# Fitting an antibody to a Nocardia helix-turn-helix protein

A tyrosine on one helix of the target stood at the centre of the binding site, its ring surrounded by side chains from all three heavy-chain loops. The target was a helix-turn-helix protein from Nocardia, and the binder was an antibody Fv. Every structure and outcome here came from computational prediction, and none was measured in an experiment.

Target sequence: MTDDEPTTPATAVHHDQRRDVLTPARLVDKHGEYGQYGFTLGTLAYWRHIGYGPASFTLGRRVFYRRTDVEKWITEQEERTRRGGTAAA

Starting Fv: VH: EVQLVQSGAEVKKPGESLKISCKGSGYTFTDNPIGWVRQMPGKGLEWMGIISPDDSLTRYSPSFQGQVTISADKSITTAYLQWSSLKASDTAMYYCARPIFTELGVDGFLWGQGTLVTVSS VL: DIVMTQTPLSSPVTLGQPASISCRSSQSLLNKNGITQLSWLQQRPGQPPRLLIYEAQTRESGVPDRFSGSGAGTDFTLKISRVEAEDVGVYYCMQLAQSPYTFGGGTKVEIK

Co-folded model of the target and the binder:
């Protein structure tokens, strides 16, 4: 039996670099780091279709977001829609 | 079963208000934008606009901006098309329509059965 | 707005014979992901529209294989290989590449 051992992926080595790139599934995870925002797959798909929301990119047929683009978009929404709490200096 | 069920036919006079409805069932209403299409008698189809019920983000075709109001009530999974003052030229069949937005494009469409609105003296 | 031009306006066809409907857009219907956002709809008399083809050439589930879509860029074709009595109605192309979404003027298919 020349059973080739399954090639073990190097998953442990790459955990930290995964935090810079997010899938739509990670954004909508209600228990994940963006769960408080209530994103959904359907809404994100529609936003991408109309050019709204966090910037995204594709590799083949899979969609990704850079963490920095998600954070930037959230910050821009906070600044654009802020009411009260801030007095003009 | 996924369905879009619209309110019944309406006969109105010019100047009256009207709100017609489209109830979505069998799917997650808040995650799926829903639009409206007009078909004037003997004419083709015209896209009026679309709403995302999740955040109420609404987009109108330019010729309908300011002419109608598109809204949604996610607590009863219902979208609305509303006129504050009907004109005879609003006589048409109105369809709600749900494009299915996916990762890379649109790969489906669901249509309501239509609501005939007749506006005449 | 993207202008969608359909020809012919009317297509009388003998039962069992083919029909061909053309749709031309004023600009490319490719979205940023390289997917052509062109759909074909059928509206039978007295009924709401029904999706036949999306992404220019992909048949919707439950649509008979006598319907086929082709084309790229700005020129698209819907073909019905063998017209049946149930195919009577108006066919529309529709683009979802750019808001506002727009339809072709429609092509009436009828049995002569």

Residues are numbered sequentially along each chain. The central tyrosine, target Y46, lay against heavy-chain P33, I50, S52 and F101. Nearby, heavy-chain D31, D54 and D55 formed hydrogen bonds with target T40, T43 and W47, respectively. Light-chain Y101 and the backbone of light-chain L96 were hydrogen-bonded to target H49. Each variant was built on, and compared with, the best design so far, called the working design.

## 1. Heavy-chain D54R

Heavy-chain D54R, in CDR-H2, gave a poorer predicted binder than the starting design. The aspartate had formed a hydrogen bond with target T43. The longer, oppositely charged arginine could not be placed reliably, so its contacts offered no explanation.

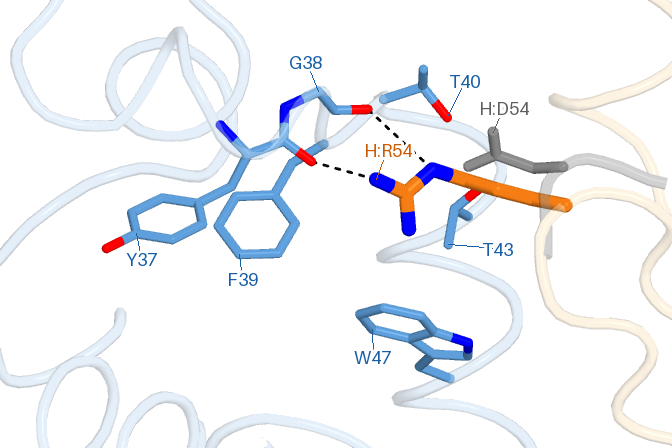
Heavy-chain D54R, with the old side chain in gray, the new one in orange and target residues, including T40, T43 and W47, in blue. Only one of the repeated predictions is pictured each time, with dashes for its possible hydrogen bonds; the discussion ignores those that don't recur across predictions.

## 2. Heavy-chain S52L

Heavy-chain S52L, in CDR-H2, was predicted to be beneficial and entered the working design. Serine had touched only target Y46, whereas leucine reached T43 as well. Heavy-chain D31 also settled against target G42 and T43 and gained a hydrogen bond to the G42 backbone. The larger nonpolar side chain probably filled spare room along the helix.

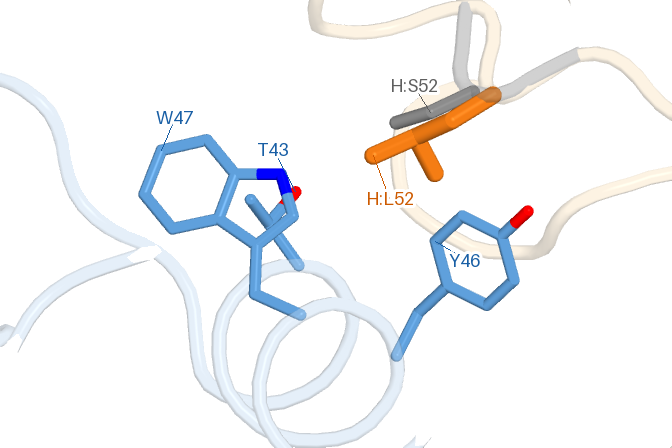
Heavy-chain S52L beside target T43, Y46 and W47.

## 3. Heavy-chain D54R

Repeated with the leucine in place, heavy-chain D54R came out behind in the prediction. Arginine exchanged the hydrogen bond to target T43 for one to the G38 backbone. Heavy-chain D31 gained hydrogen bonds to target T43 but lost its hold on G42, which suggested that the long side chain disturbed the neighbouring loop.

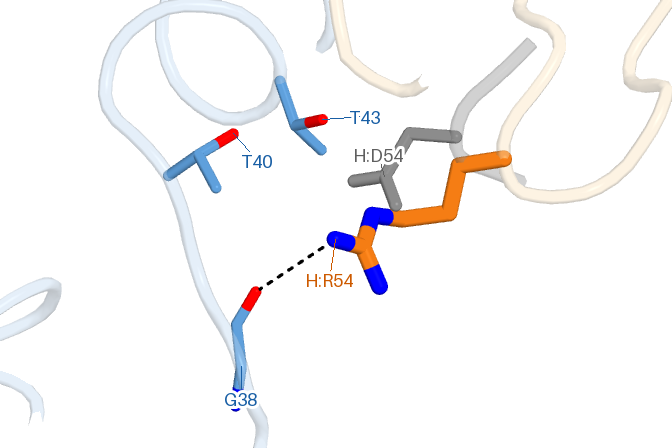
Heavy-chain D54R with target G38, T40 and T43.

## 4. Heavy-chain P33E + I50L

Heavy-chain P33E + I50L, in CDR-H1 and CDR-H2, made a far poorer predicted binder. Both original residues had rested against target Y46, and neither replacement had a dependable modelled position. Burying a charge beside the ring may have been costly, but the mutations were not tested separately.

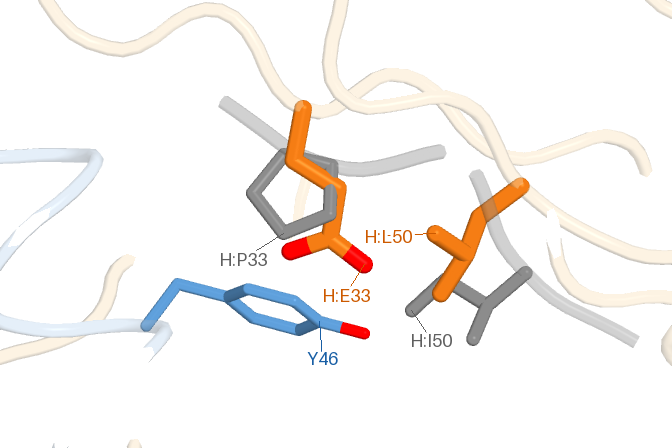
Heavy-chain P33E + I50L around target Y46.

## 5. Heavy-chain I50M

Heavy-chain I50M was predicted to be deleterious. Methionine still met target Y46, as isoleucine had, but the backbone of light-chain L96 lost its hydrogen bond to target H49. The stiffer, branched isoleucine may have seated the helix better between the two antibody chains.

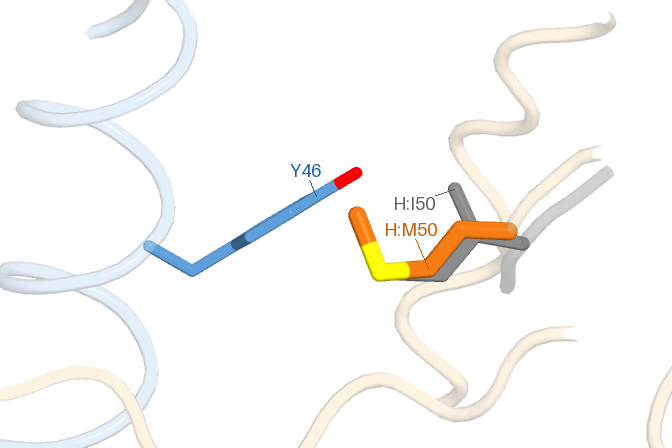
Heavy-chain I50M next to target Y46.

## 6. Heavy-chain D31F + F101M

Heavy-chain D31F + F101M, in CDR-H1 and CDR-H3, fell far behind in the prediction. Phenylalanine at position 31 touched target T40 but could not reproduce the aspartate's hydrogen bonds to T40 and the G42 backbone. Methionine kept the contacts with target Y46 and H49 and added A45. The lost hydrogen bonds, the lost ring at position 101, or both could have been responsible.

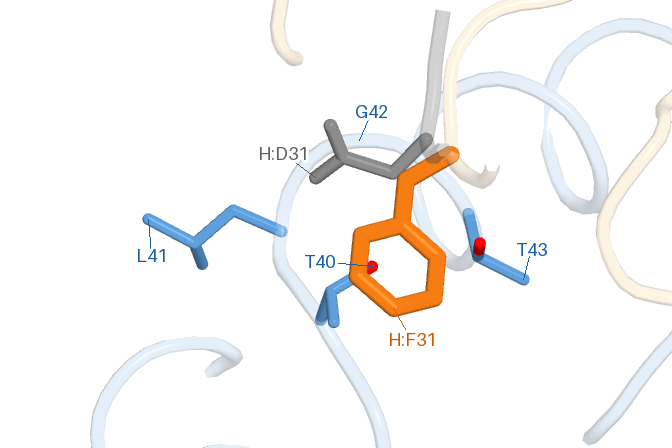
Heavy-chain D31F beside target T40, L41, G42 and T43.

## 7. Heavy-chain P33I + F101M

Heavy-chain P33I + F101M was predicted to be strongly deleterious. Both replacements still touched target Y46, and methionine retained H49, but heavy-chain D31 lost its bond to the target G42 backbone and its packing against T43. Reaching the same partners was not enough, perhaps because the rigid proline or the flat phenylalanine supplied a particular shape.

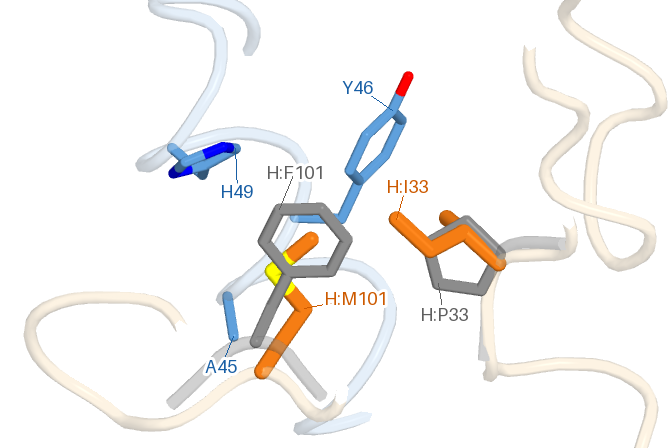
Heavy-chain P33I + F101M with target A45, Y46 and H49.

## 8. Heavy-chain F101S

Heavy-chain F101S yielded a poorer predicted binder. Phenylalanine had lain against target Y46 and H49, while the small serine reached only A45. Heavy-chain V106 picked up a contact with target H49, but this apparently could not replace a broad ring spanning both aromatic side chains.

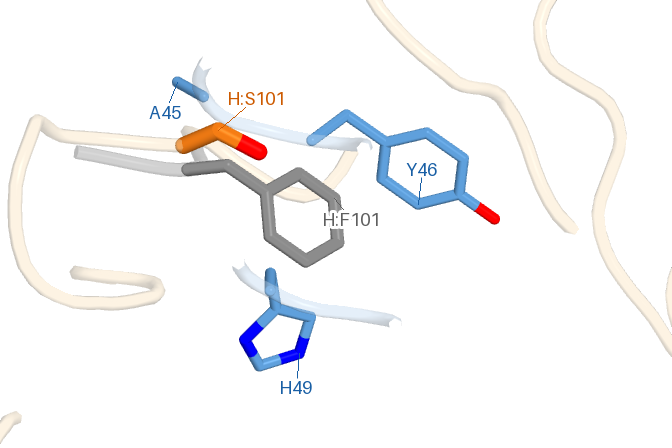
Heavy-chain F101S near target A45, Y46 and H49.

## 9. Heavy-chain P33A + D54R

The variant carrying heavy-chain P33A + D54R came out behind in the prediction. Alanine preserved the contact with target Y46. Arginine leaned on target T43 and hydrogen-bonded instead to the backbone of Y37 and G38. Heavy-chain D31 let go of target G42, as in variant 3, so the arginine may have accounted for the decline.

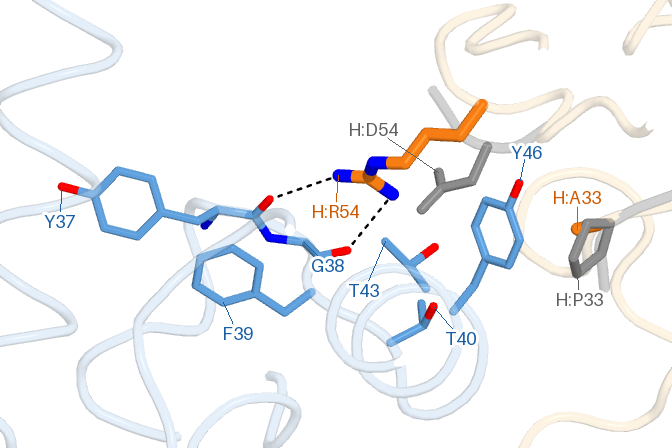
Heavy-chain P33A + D54R with target Y37, G38, T43 and Y46.

## 10. Heavy-chain D31T + I50H

Heavy-chain D31T + I50H was a much poorer predicted binder. The aspartate had engaged target T40, G42 and T43, and the isoleucine had flanked Y46. The positions of both new side chains were uncertain, leaving the cause unresolved.

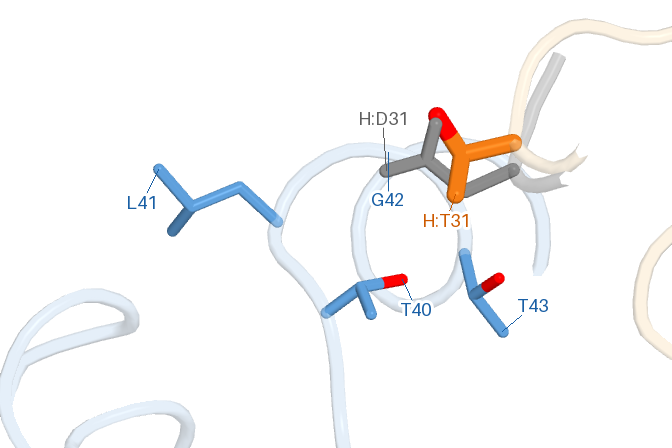
Heavy-chain D31T beside target T40, L41, G42 and T43.

## 11. Heavy-chain L52S + L104F

Heavy-chain L52S + L104F finished far behind the working design in the prediction. Restoring serine removed the contact between position 52 and target T43, along with the contacts heavy-chain D31 had gained in variant 2. In CDR-H3, phenylalanine lay against target R61 just as leucine had. The reversion probably explained at least part of the loss, and the share due to L104F was unknown.

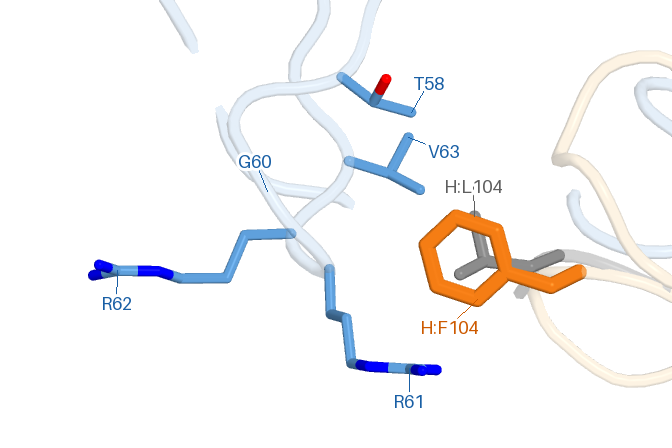
Heavy-chain L104F near target T58, R61 and V63.

## 12. Heavy-chain L57I + light-chain S99L

Heavy-chain L57I + light-chain S99L produced a better predicted binder, and both mutations joined the working design. In CDR-H2, isoleucine kept the contact that leucine had made with target Y52. In CDR-L3, serine had lacked a steady partner, whereas leucine reached target I50. Light-chain Y101 also now rested against target H49. The added nonpolar contact on the light-chain side was a plausible cause, although neither mutation was tried alone.

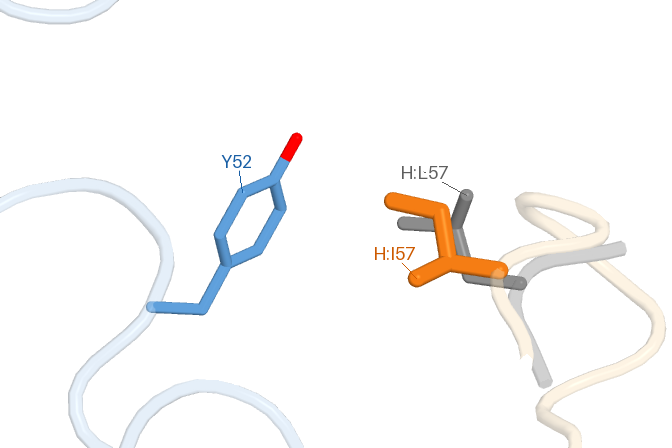
Heavy-chain L57I next to target Y52.

## 13. Heavy-chain D54R + light-chain Y101D

Heavy-chain D54R + light-chain Y101D was predicted to be highly deleterious. Where the original residues had hydrogen-bonded to target T43 and H49, arginine only grazed G38, T40 and T43, and the new aspartate hardly reached H49. Gains elsewhere, including a salt bridge from heavy-chain E103 to target R62, did not compensate.

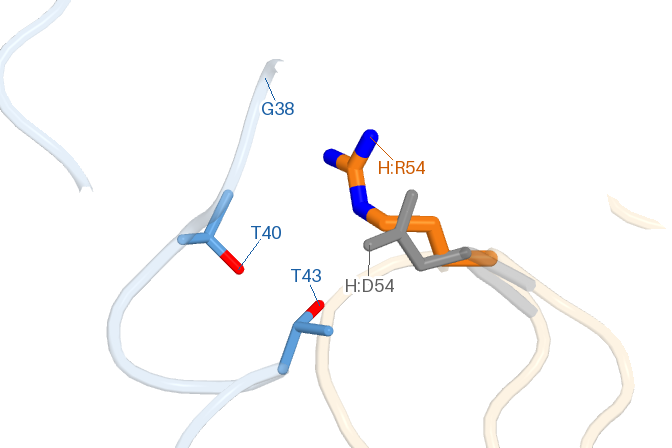
Heavy-chain D54R beside target G38, T40 and T43.

## 14. Heavy-chain P33A + D54R

On the updated working design, heavy-chain P33A + D54R came out far behind in the prediction. Alanine again stayed against target Y46, but arginine merely brushed the region around T43, and heavy-chain D31 lost target G42. The arginine lacked the backbone partners it had found in variant 9, which may have contributed to the larger drop.

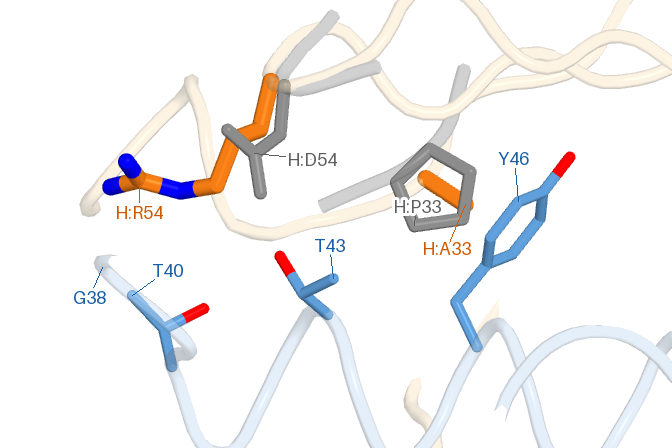
Heavy-chain P33A + D54R with target G38, T40, T43 and Y46.

## 15. Light-chain Y101D

Light-chain Y101D alone gave a far poorer predicted binder. Tyrosine had offered target H49 both a hydrogen bond and a ring to rest on, while the short aspartate scarcely touched it. Across the site, heavy-chain D31 and D54 lost their hydrogen bonds to target G42 and T43, respectively. The tyrosine therefore seemed to help position the whole helix.

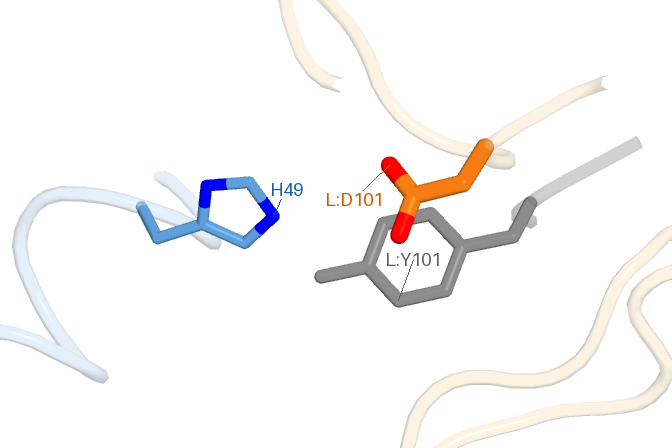
Light-chain Y101D next to target H49.

## 16. Heavy-chain D54R + G108M

Heavy-chain D54R + G108M was predicted to be deleterious. Position 108, in CDR-H3, had no lasting contact with the target before or after. Arginine kept a hydrogen bond to target T43 this time, yet heavy-chain D31 still lost target G42. Preserving the T43 bond was thus not sufficient, though an indirect effect of the methionine remained possible.

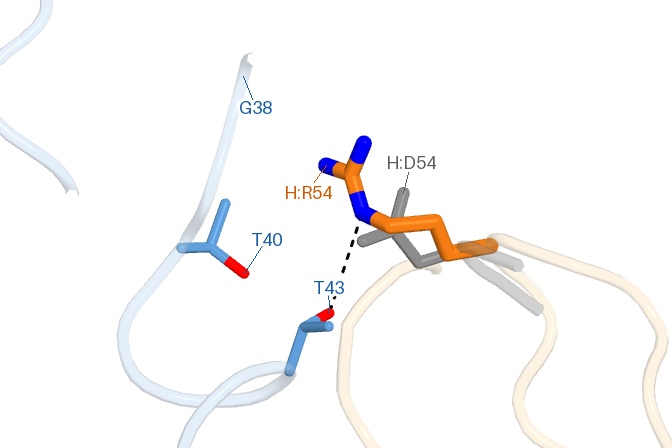
Heavy-chain D54R near target G38, T40 and T43.

## 17. Heavy-chain D31K + light-chain L96K

With heavy-chain D31K + light-chain L96K, the variant dropped far behind in the prediction. The heavy-chain lysine touched target T40 and bonded to T43 through its own backbone, but the aspartate's hydrogen bonds were gone. The light-chain lysine lost the backbone bond to target H49, and heavy-chain D54 and D55 lost their bonds to target T43 and W47. Added positive charge may have suited this arginine-bearing site poorly.

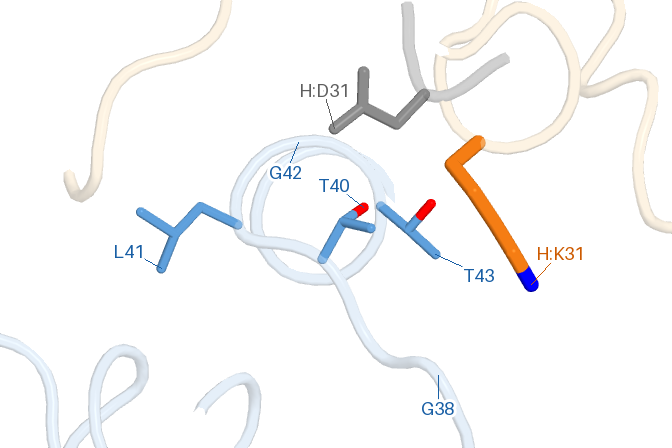
Heavy-chain D31K beside target T40, G42 and T43.

## 18. Heavy-chain D54R + T58S

Heavy-chain D54R + T58S, both in CDR-H2, made a poorer predicted binder. Neither threonine nor serine at position 58 engaged the target steadily. Arginine lay against target T43 without the aspartate's hydrogen bond, while heavy-chain D31 lost target G42 and heavy-chain L52 lost target T43. The resemblance to earlier variants made the arginine the likelier cause.

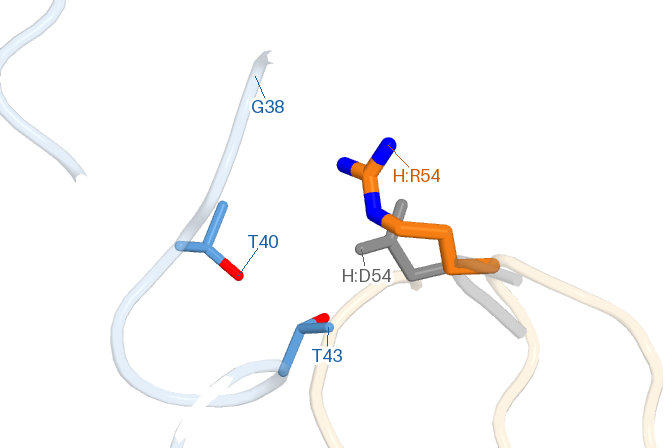
Heavy-chain D54R with target G38, T40 and T43.

## The final design and what the target favored

The best design was variant 12, which carried heavy-chain S52L + L57I and light-chain S99L. It was a far better predicted binder than the start, and its interface was modelled with moderate confidence.

Final Fv: VH: EVQLVQSGAEVKKPGESLKISCKGSGYTFTDNPIGWVRQMPGKGLEWMGIILPDDSITRYSPSFQGQVTISADKSITTAYLQWSSLKASDTAMYYCARPIFTELGVDGFLWGQGTLVTVSS VL: DIVMTQTPLSSPVTLGQPASISCRSSQSLLNKNGITQLSWLQQRPGQPPRLLIYEAQTRESGVPDRFSGSGAGTDFTLKISRVEAEDVGVYYCMQLAQLPYTFGGGTKVEIK

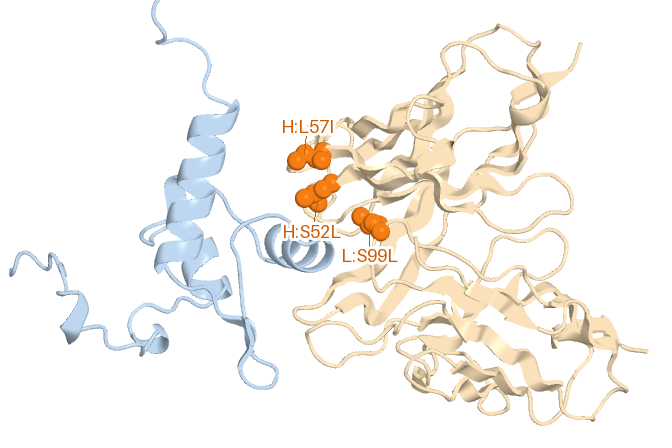
The whole final complex, with the target in pale blue, the binder in pale orange and the side chains that differ from the start as orange spheres.

The predictions favored a closely fitted nonpolar surround for target Y46, made of heavy-chain P33, I50, L52 and F101. Single mutations supported leucine over serine at 52, isoleucine over methionine at 50 and phenylalanine over serine at 101. The case for proline was weaker, since it was only replaced alongside other mutations.

At target H49, the predictions favored the ring and hydroxyl of light-chain Y101, accompanied by the backbone bond from light-chain L96. Light-chain L99 and heavy-chain I57, aliphatic partners for target I50 and Y52, were favored as a pair. Heavy-chain E103 formed a salt bridge with target R48 in the final model, but its importance was untested.

Around target T40, G42 and T43, the predictions favored short hydrogen-bond acceptors, the aspartates at heavy-chain 31 and 54. Every variant that replaced either came out behind, although D31 was never changed alone. The clearest things to avoid were arginine at heavy-chain 54 and small polar residues in place of the aromatic rings at heavy-chain 101 and light-chain 101, for which new contacts elsewhere never made up the predicted loss.